# Minibinder variants against a Moraxella MoaD/ThiS family protein

Target, a MoaD/ThiS family protein from Moraxella: MPSTKTLEILYFASLAEQAGKDAETIRFDGDTLTELYQYLHNQYGFNLATNKLAVAINHEITHWQSTIHDGDTVAFVPPCGRRLNQWQIYIKAHPPLH

Starting minibinder: SREERRERTALVALLLEILMSNADSLDEKELREKATEILSQYFPSFSREEIEKIVDKQIEKMKELAQ

The two are predicted to dock like this:
């Protein structure tokens, strides 16, 4: 039987703007990052394909073929174009998710 | 704890944003230094040494994933 997972999703840059939130907790039945992103892409109308995104699970950079497990924290990271001197401005405007 | 996992994941995600946005314009040494500086300001609960180790590990992980 497929097992429903509880996942924490972190959104960054344009994905956070498109989702209207920096994070959420969801329940999801699929097994891979690609399936998860496709689901969220359809829900929020994201405009980026997976080949433009980097991903991390928990505390590790990973690849799109990775499986997801119950309790995972998943981050989707689009290109943002922000240069190092612009990061100071961004950090003040976007505190850590805790 | 869940809060610790979330903070570590957010740190790695921010590191990814920095690396993706700047890899074409900086050499690796400069990228490590600047990423460490930014992450230290954003995540004061981590020591600089801890952040340096995370940065090193994730850059090497990215090289492995790119082959």
């Amino acid at each position: 039987m497929p097992s429903t997972k509880t996942l924490e999703i972190l959104y960054f840059a344009s994905l956070a703007e498109q989702a209207g939130k920096d994070a959420e907790t969801i329940r999801f039945d699929g097994d891979t990052l690609t399936e998860l992103y496709q689901y969220l892409h359809n829900q929020y109308g994201f405009n980026l394909a997976t080949n433009k995104l980097a991903v991390a699970i928990n505390h590790e950079i990973t690849h799109w073929q990775s499986t997801i497990h119950d309790g995972d924290t998943v981050a989707f990271v689009p290109p943002c174009g922000r240069r190092l001197n612009q990061w100071q401005i961004y950090i003040k405007a976007h505190p850590p998710l805790h | 704890s869940r809060e610790e996992r979330r903070e570590r994941t957010a740190l790695v995600a921010l590191l990814l944003e920095i690396l993706m946005s700047n890899a074409d314009s900086l050499d690796e040494k400069e990228l490590r230094e600047k990423a460490t500086e930014i992450l230290s300001q954003y995540f004061p609960s981590f020591s600089r040494e801890e952040i340096e180790k995370i940065v090193d590990k994730q850059i090497e992980k990215m090289k492995e994933l790119a082959q």

All structures and outcomes here are computed predictions, with no experiments behind them.

## p.Ala10Leu

How does leucine fare at position 10 of the binder's first helix?

Result: It performs about as well as the starting design in silico. Leucine packs against target Leu10 and Phe12, which alanine only grazes, but the added contact brings no clear benefit. The starting design remains the current lead.

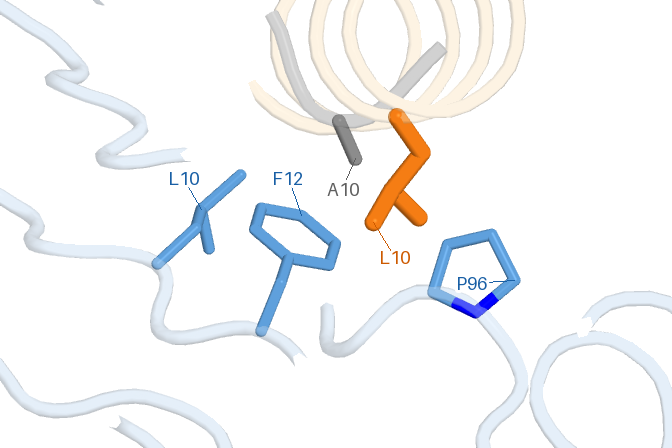
Binder p.Ala10Leu near target Leu10, Phe12 and Pro96, with the old side chain gray, the new orange and target residues blue. Throughout, dashed lines are the polar contacts of just the one model drawn; the discussion ignores those that don't recur across predictions.

## p.Arg8Asn + p.Ile18Pro + p.Gln58Arg

What follows from mutating the first and third helices together?

Result: The variant underperforms severely in silico, with no reliable placement. In the lead, Arg8 rests on target His59, and Gln58 hydrogen-bonds to target Ile61's backbone. Ile18 makes no lasting contact, but proline could disrupt its helix.

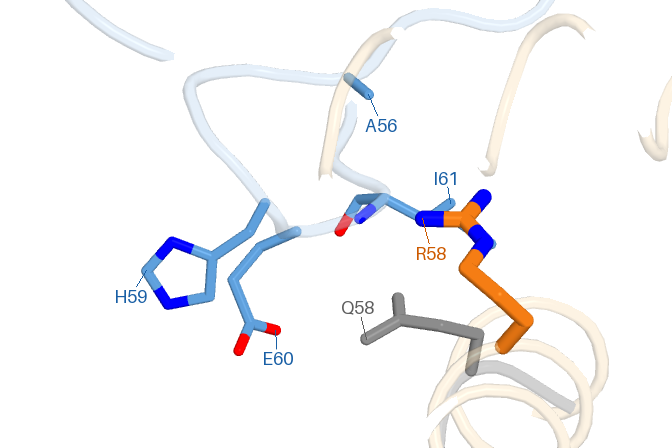
p.Gln58Arg overlaid on the earlier pose, near target His59, Glu60 and Ile61.

## p.Arg6Glu + p.Ser21Asp + p.Lys57Arg

How do two new acids and an arginine fare?

Result: They are predicted to destabilize the complex greatly, leaving its geometry uncertain. The lead's Arg6 and Lys57 form salt bridges with target Glu8 and Glu60, respectively, while Ser21 skims target Gly81. Glutamate at 6 may repel Glu8, though this mutation is not isolated.

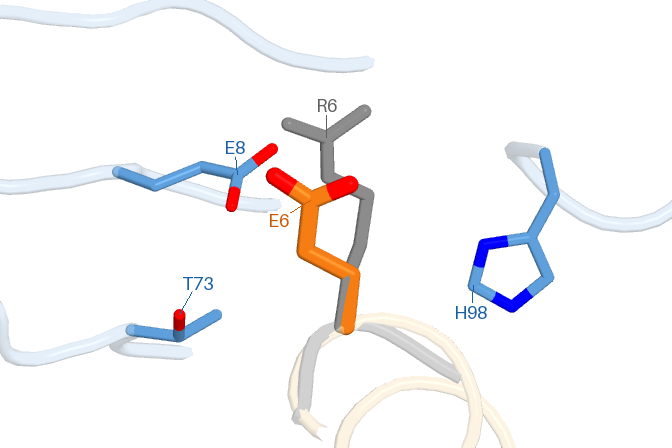
p.Arg6Glu overlaid on the earlier pose, near target Glu8, Thr73 and His98.

## p.Arg6Lys + p.Gln58Met

Can lysine and methionine stand in here?

Result: The pair underperforms in silico and yields no dependable pose. Lysine keeps the charge facing target Glu8 but has less reach, and methionine cannot replicate glutamine's hydrogen bond to target Ile61. Either could matter.

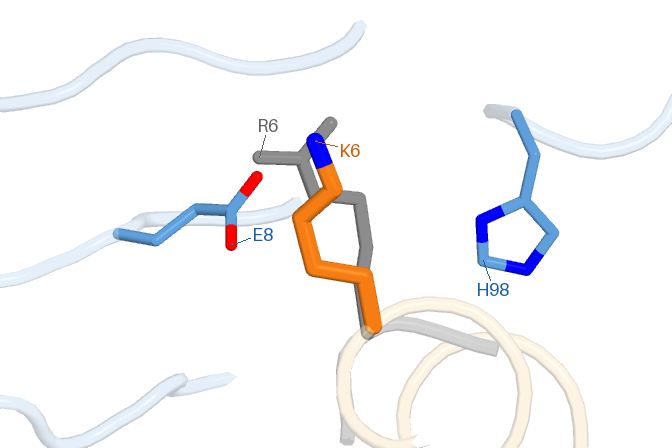
p.Arg6Lys overlaid on the earlier pose, near target Glu8 and His98.

## p.Ser25Glu + p.Lys57Tyr + p.Gln58Tyr

What do neighboring tyrosines and a loop glutamate do?

Result: Destabilization is predicted, and the docking is unclear. Binder Ser25 has no steady partner. The tyrosines remove the charge paired with target Glu60 and the amide bonded to target Ile61, plausibly the costlier changes.

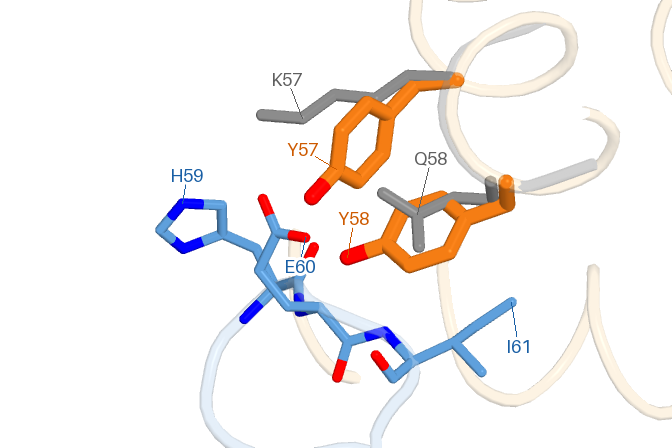
p.Lys57Tyr and p.Gln58Tyr overlaid on the earlier pose, near target His59, Glu60 and Ile61.

## p.Met20Trp + p.Leu65Ala

What if one hydrophobic side chain grows while another shrinks?

Result: The variant underperforms in silico, without a trustworthy pose. Tryptophan may crowd the space Met20 occupies against target Ala54 and Pro79. Alanine probably cannot match Leu65's coverage of target Ile61, Thr62 and His63.

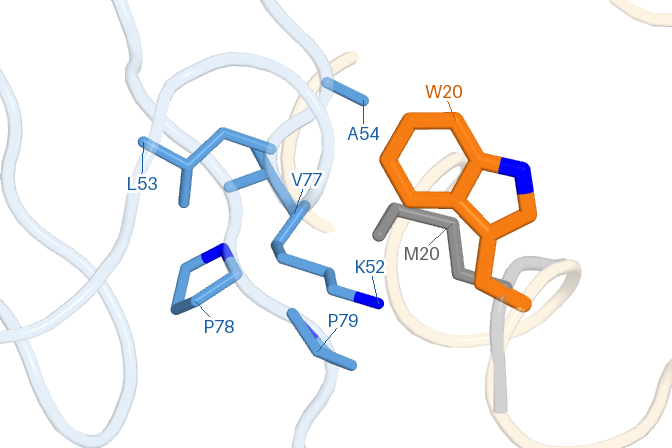
p.Met20Trp overlaid on the earlier pose, near target Ala54, Val77 and Pro79.

## p.Glu17Val + p.Gln58Lys

How do valine and lysine compare with the original residues?

Result: They are predicted to destabilize the complex, and no convincing arrangement emerges. Short, branched valine may miss target Trp87, which Glu17 touches. Gln58's amide is also removed again, so the cause is ambiguous.

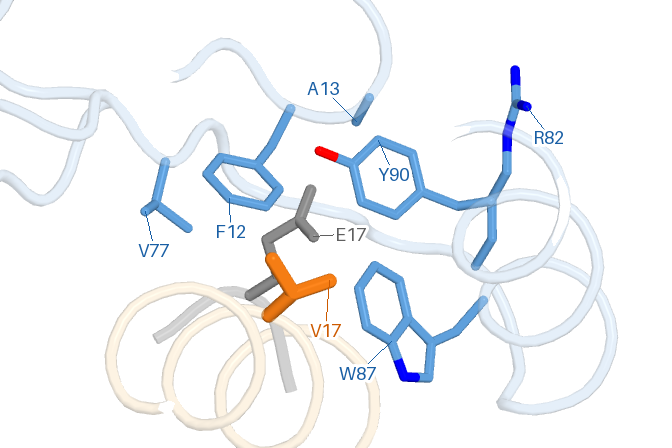
p.Glu17Val near target Phe12, Val77 and Trp87.

## p.Glu17Met + p.Ser25Trp

Does extra hydrophobic surface make a difference?

Result: Predicted stability is essentially unchanged, and the lead stands. Met17 keeps target Trp87 and adds Phe12 and Val77, while binder Trp25 only brushes target Arg83. Binder Met20 loses target Ala54, perhaps offsetting the gains.

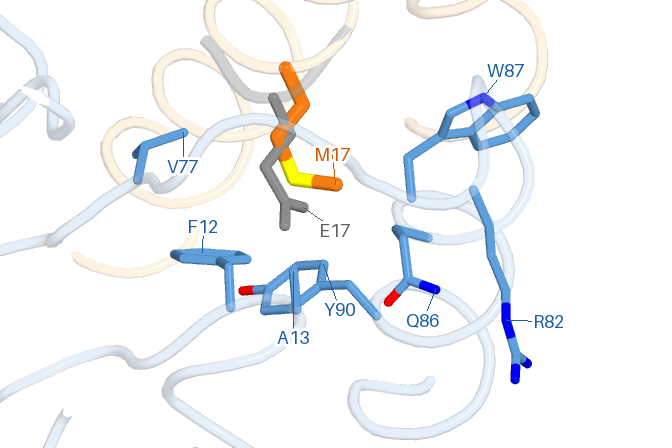
p.Glu17Met near target Phe12, Val77 and Trp87.

## p.Glu17Gln

What happens when this acid becomes an amide?

Result: The variant outperforms the starting design in silico and becomes the current lead. Gln17 still packs against target Trp87 and now hydrogen-bonds to it. A neutral, polar group of similar size seems to suit this partly hydrophobic patch.

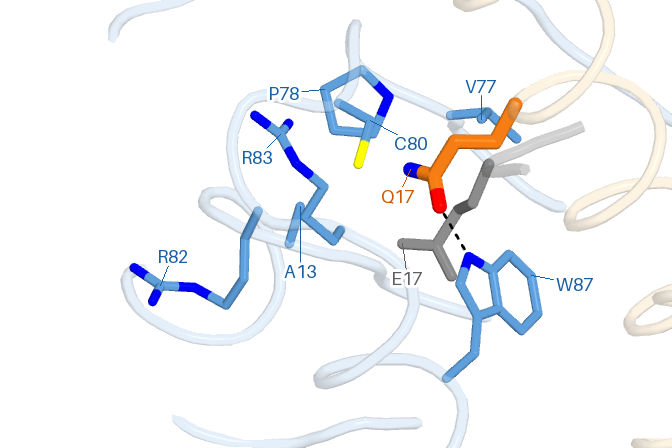
p.Glu17Gln near target Val77, Pro78 and Trp87.

## p.Thr9Ala

Is alanine enough at binder position 9?

Result: This mutation is predicted to destabilize the complex, whose pose becomes uncertain. Thr9 nestles against target Leu10, Asn58 and Thr73 and hydrogen-bonds to Asn58's backbone. Alanine has less bulk and no hydroxyl, so it likely loosens this anchor.

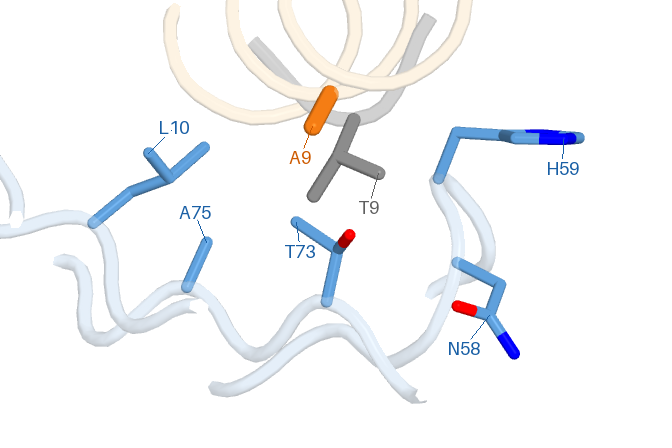
p.Thr9Ala near target Leu10, Asn58 and Thr73.

## p.Leu16Met + p.Lys57Arg + p.Lys61Arg

What do three conservative mutations do together?

Result: They are predicted to stabilize the complex, and all three are carried forward. Met16 adds target Val55 and Ala56 to leucine's contacts with Ala54, Ile61 and Val77, perhaps because its flexible chain fits the strand surface better. Arg57 adds packing to the salt bridge with target Glu60, and Arg61 hydrogen-bonds to target Ile61's backbone. Their separate contributions are unresolved.

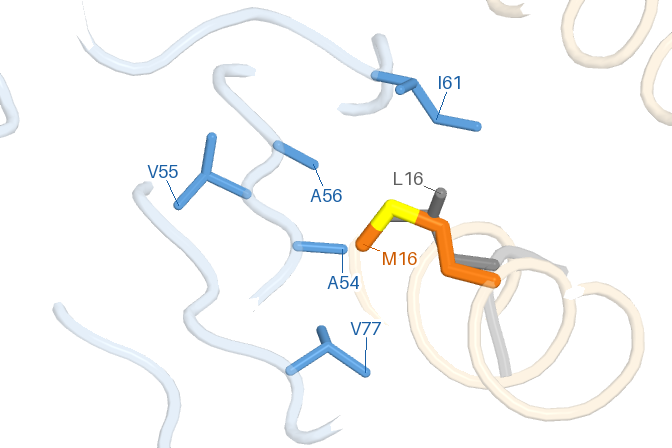
p.Leu16Met near target Ala54, Val55, Ala56, Ile61 and Val77.

## p.Ala10Gly

Does binder position 10 need a side chain?

Result: Glycine underperforms the current lead in silico. Ala10 packs against target Tyr90, which glycine scarcely reaches, and binder Met16 loses target Ala56. Since leucine was neutral earlier, a methyl group may suffice for packing and helix support.

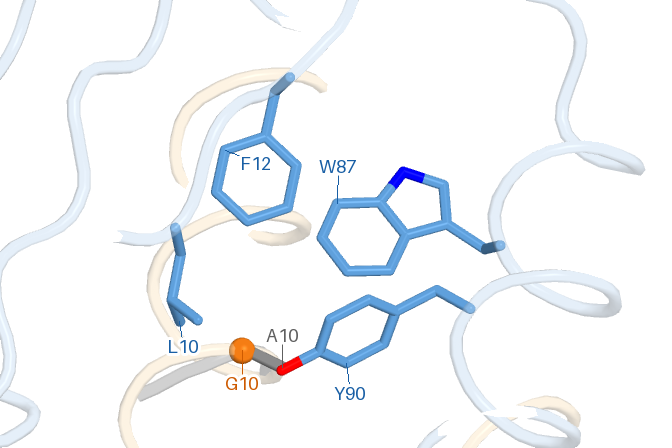
p.Ala10Gly near target Leu10, Phe12, Trp87 and Tyr90.

## p.Arg8His + p.Arg57Lys

What is the effect of replacing these two arginines?

Result: A less stable complex is predicted. His8 still touches target His59, and Lys57 keeps the salt bridge to target Glu60 but loses arginine's packing. That loss may contribute, as may the reduced charge at 8.

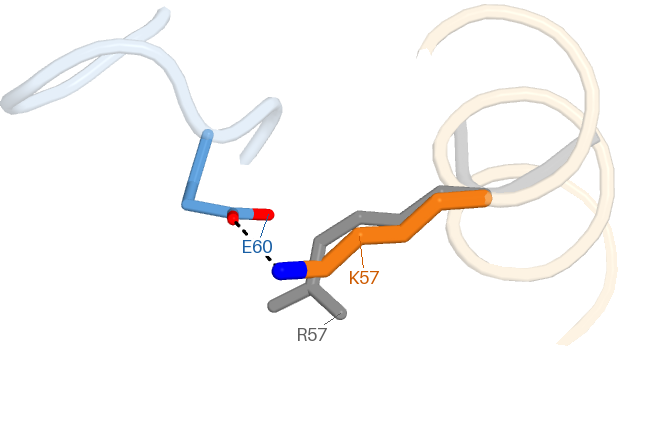
p.Arg57Lys beside target Glu60.

## p.Arg6Asn + p.Thr9Glu

How do an amide and an acid fare early in the first helix?

Result: The variant underperforms in silico. Binder Asn6 loses the salt bridge to target Glu8. Glu9 retains threonine's contacts, including a hydrogen bond to target His59's backbone, but the pose shifts and binder Arg5 releases target Asn58 and Gly71. The missing charge pair is a plausible cause.

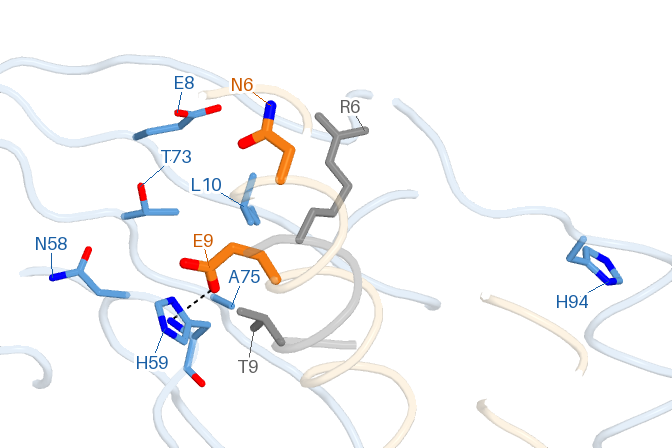
p.Arg6Asn and p.Thr9Glu near target Glu8, Leu10, His59 and Thr73.

## p.Arg8Leu + p.Ser21Ile

How does the first helix take two aliphatic side chains?

Result: The mutations are predicted to destabilize the complex. Leu8 keeps target His59, and Ile21 trades glancing contact with target Cys80 and Gly81 for a similar touch on Pro79. With hydrogen bonds gained elsewhere, the contacts do not explain the decline.

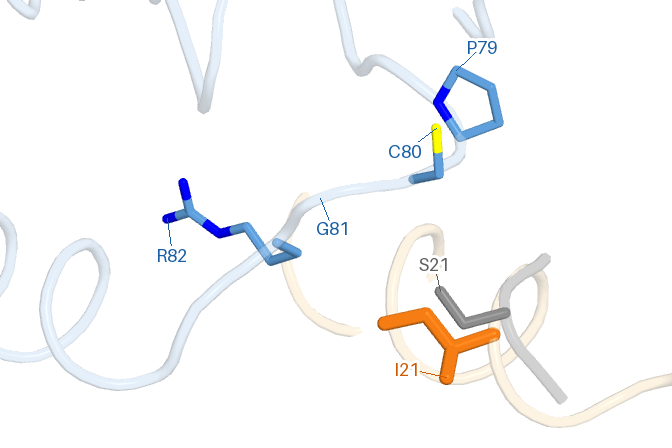
p.Ser21Ile near target Pro79, Cys80 and Gly81.

## p.Glu7Leu + p.Tyr42His

What do leucine in the first helix and histidine in the second do?

Result: The variant far outperforms the current lead in silico and replaces it. Glu7 touches target Pro96, whereas Leu7 packs against target Tyr90, Ile91 and His94. His42 gives up tyrosine's packing on target Trp87 and Gln88, and binder Ala10 and Leu11 now reach target Ile91. Better hydrophobic contact with this target helix may outweigh Gln17's lost hydrogen bond to Trp87, though neither mutation is tested alone.

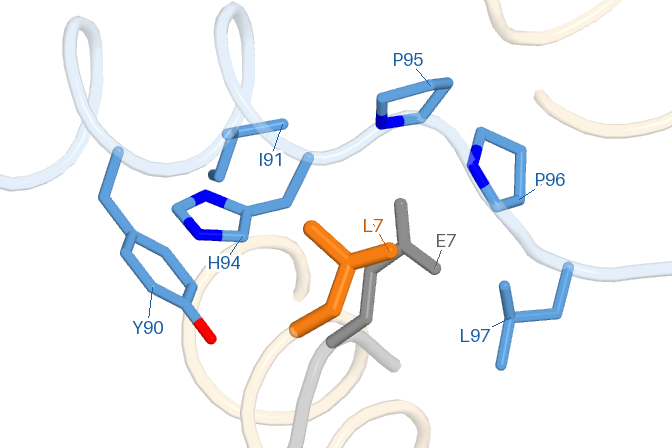
p.Glu7Leu near target Tyr90, Ile91, His94 and Pro96.

## p.Thr9Ala + p.Asn22Leu + p.Pro44Lys

How does alanine at 9 fare in this lead, alongside two other mutations?

Result: Marked destabilization is predicted. Ala9 loses the hydrogen bond to target His59's backbone and the packing on Thr73, while binder Arg5 loses its hydrogen bonds to target Gly71 and Thr73. Binder positions 22 and 44 make no sustained contact before or after, which points toward position 9.

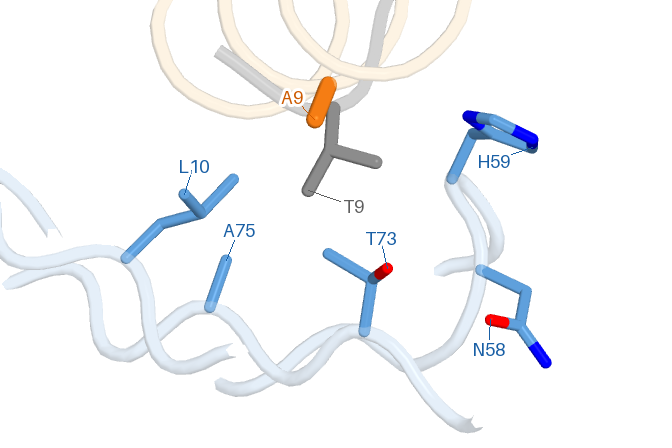
p.Thr9Ala near target Leu10, His59 and Thr73.

## p.Thr9Ala + p.Gln41Glu

What if alanine at 9 is paired with a second-helix glutamate?

Result: This variant underperforms by a wide margin in silico. Binder position 41 has no regular partner either way. Ala9 again only skims the target, and binder Arg5 loses target Asn58, Gly71 and Thr73, suggesting that position 9 steadies this end of the helix.

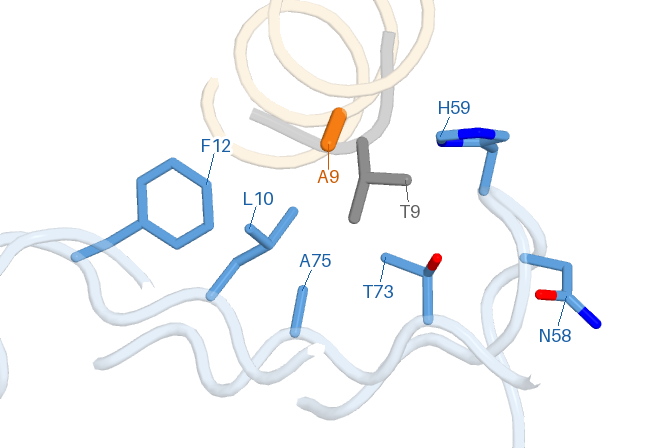
p.Thr9Ala near target Leu10, Phe12, His59 and Thr73.

## The final design and what the target wants

The best design carries p.Glu7Leu + p.Leu16Met + p.Glu17Gln + p.Tyr42His + p.Lys57Arg + p.Lys61Arg. It far outperforms the starting design in silico, with a confidently modelled interface.

Final sequence: SREERRLRTALVALLMQILMSNADSLDEKELREKATEILSQHFPSFSREEIEKIVDRQIERMKELAQ

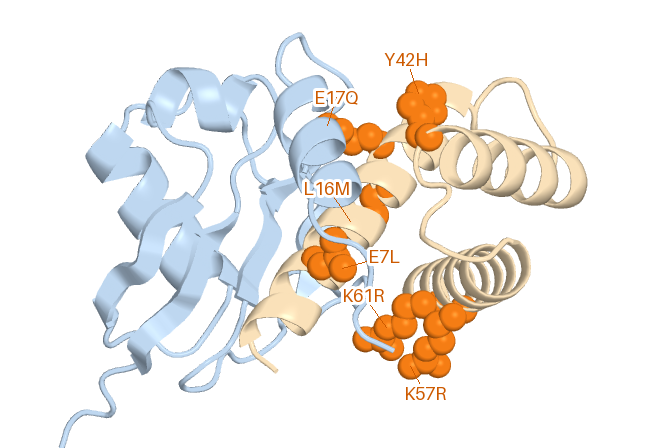
The final complex, with the target pale blue, the binder pale orange and mutated side chains as orange spheres.

The predictions favor a first helix anchored by binder Arg5 near target Gly71 and Thr73, Arg6 opposite target Glu8, and Thr9 against target Leu10 and His59's backbone. Hydrophobic side chains appear to suit two patches: binder Leu7, Ala10, Leu11 and Leu14 cover the target's Trp87–Ile91 stretch, while Met16 and Met20 cover target Ala54 and Val77. Neutral, polar glutamine is favored at binder position 17.

On the third helix, the favored pattern is Arg57 opposite target Glu60, with Gln58, Arg61 and Leu65 around target Ile61.

The predictions argue against alanine at binder position 9 and glycine at 10. Every variant replacing binder Arg6, Arg8 or Gln58 also underperforms in silico, though always with other mutations present. Added bulk or contact alone does not guarantee a predicted gain.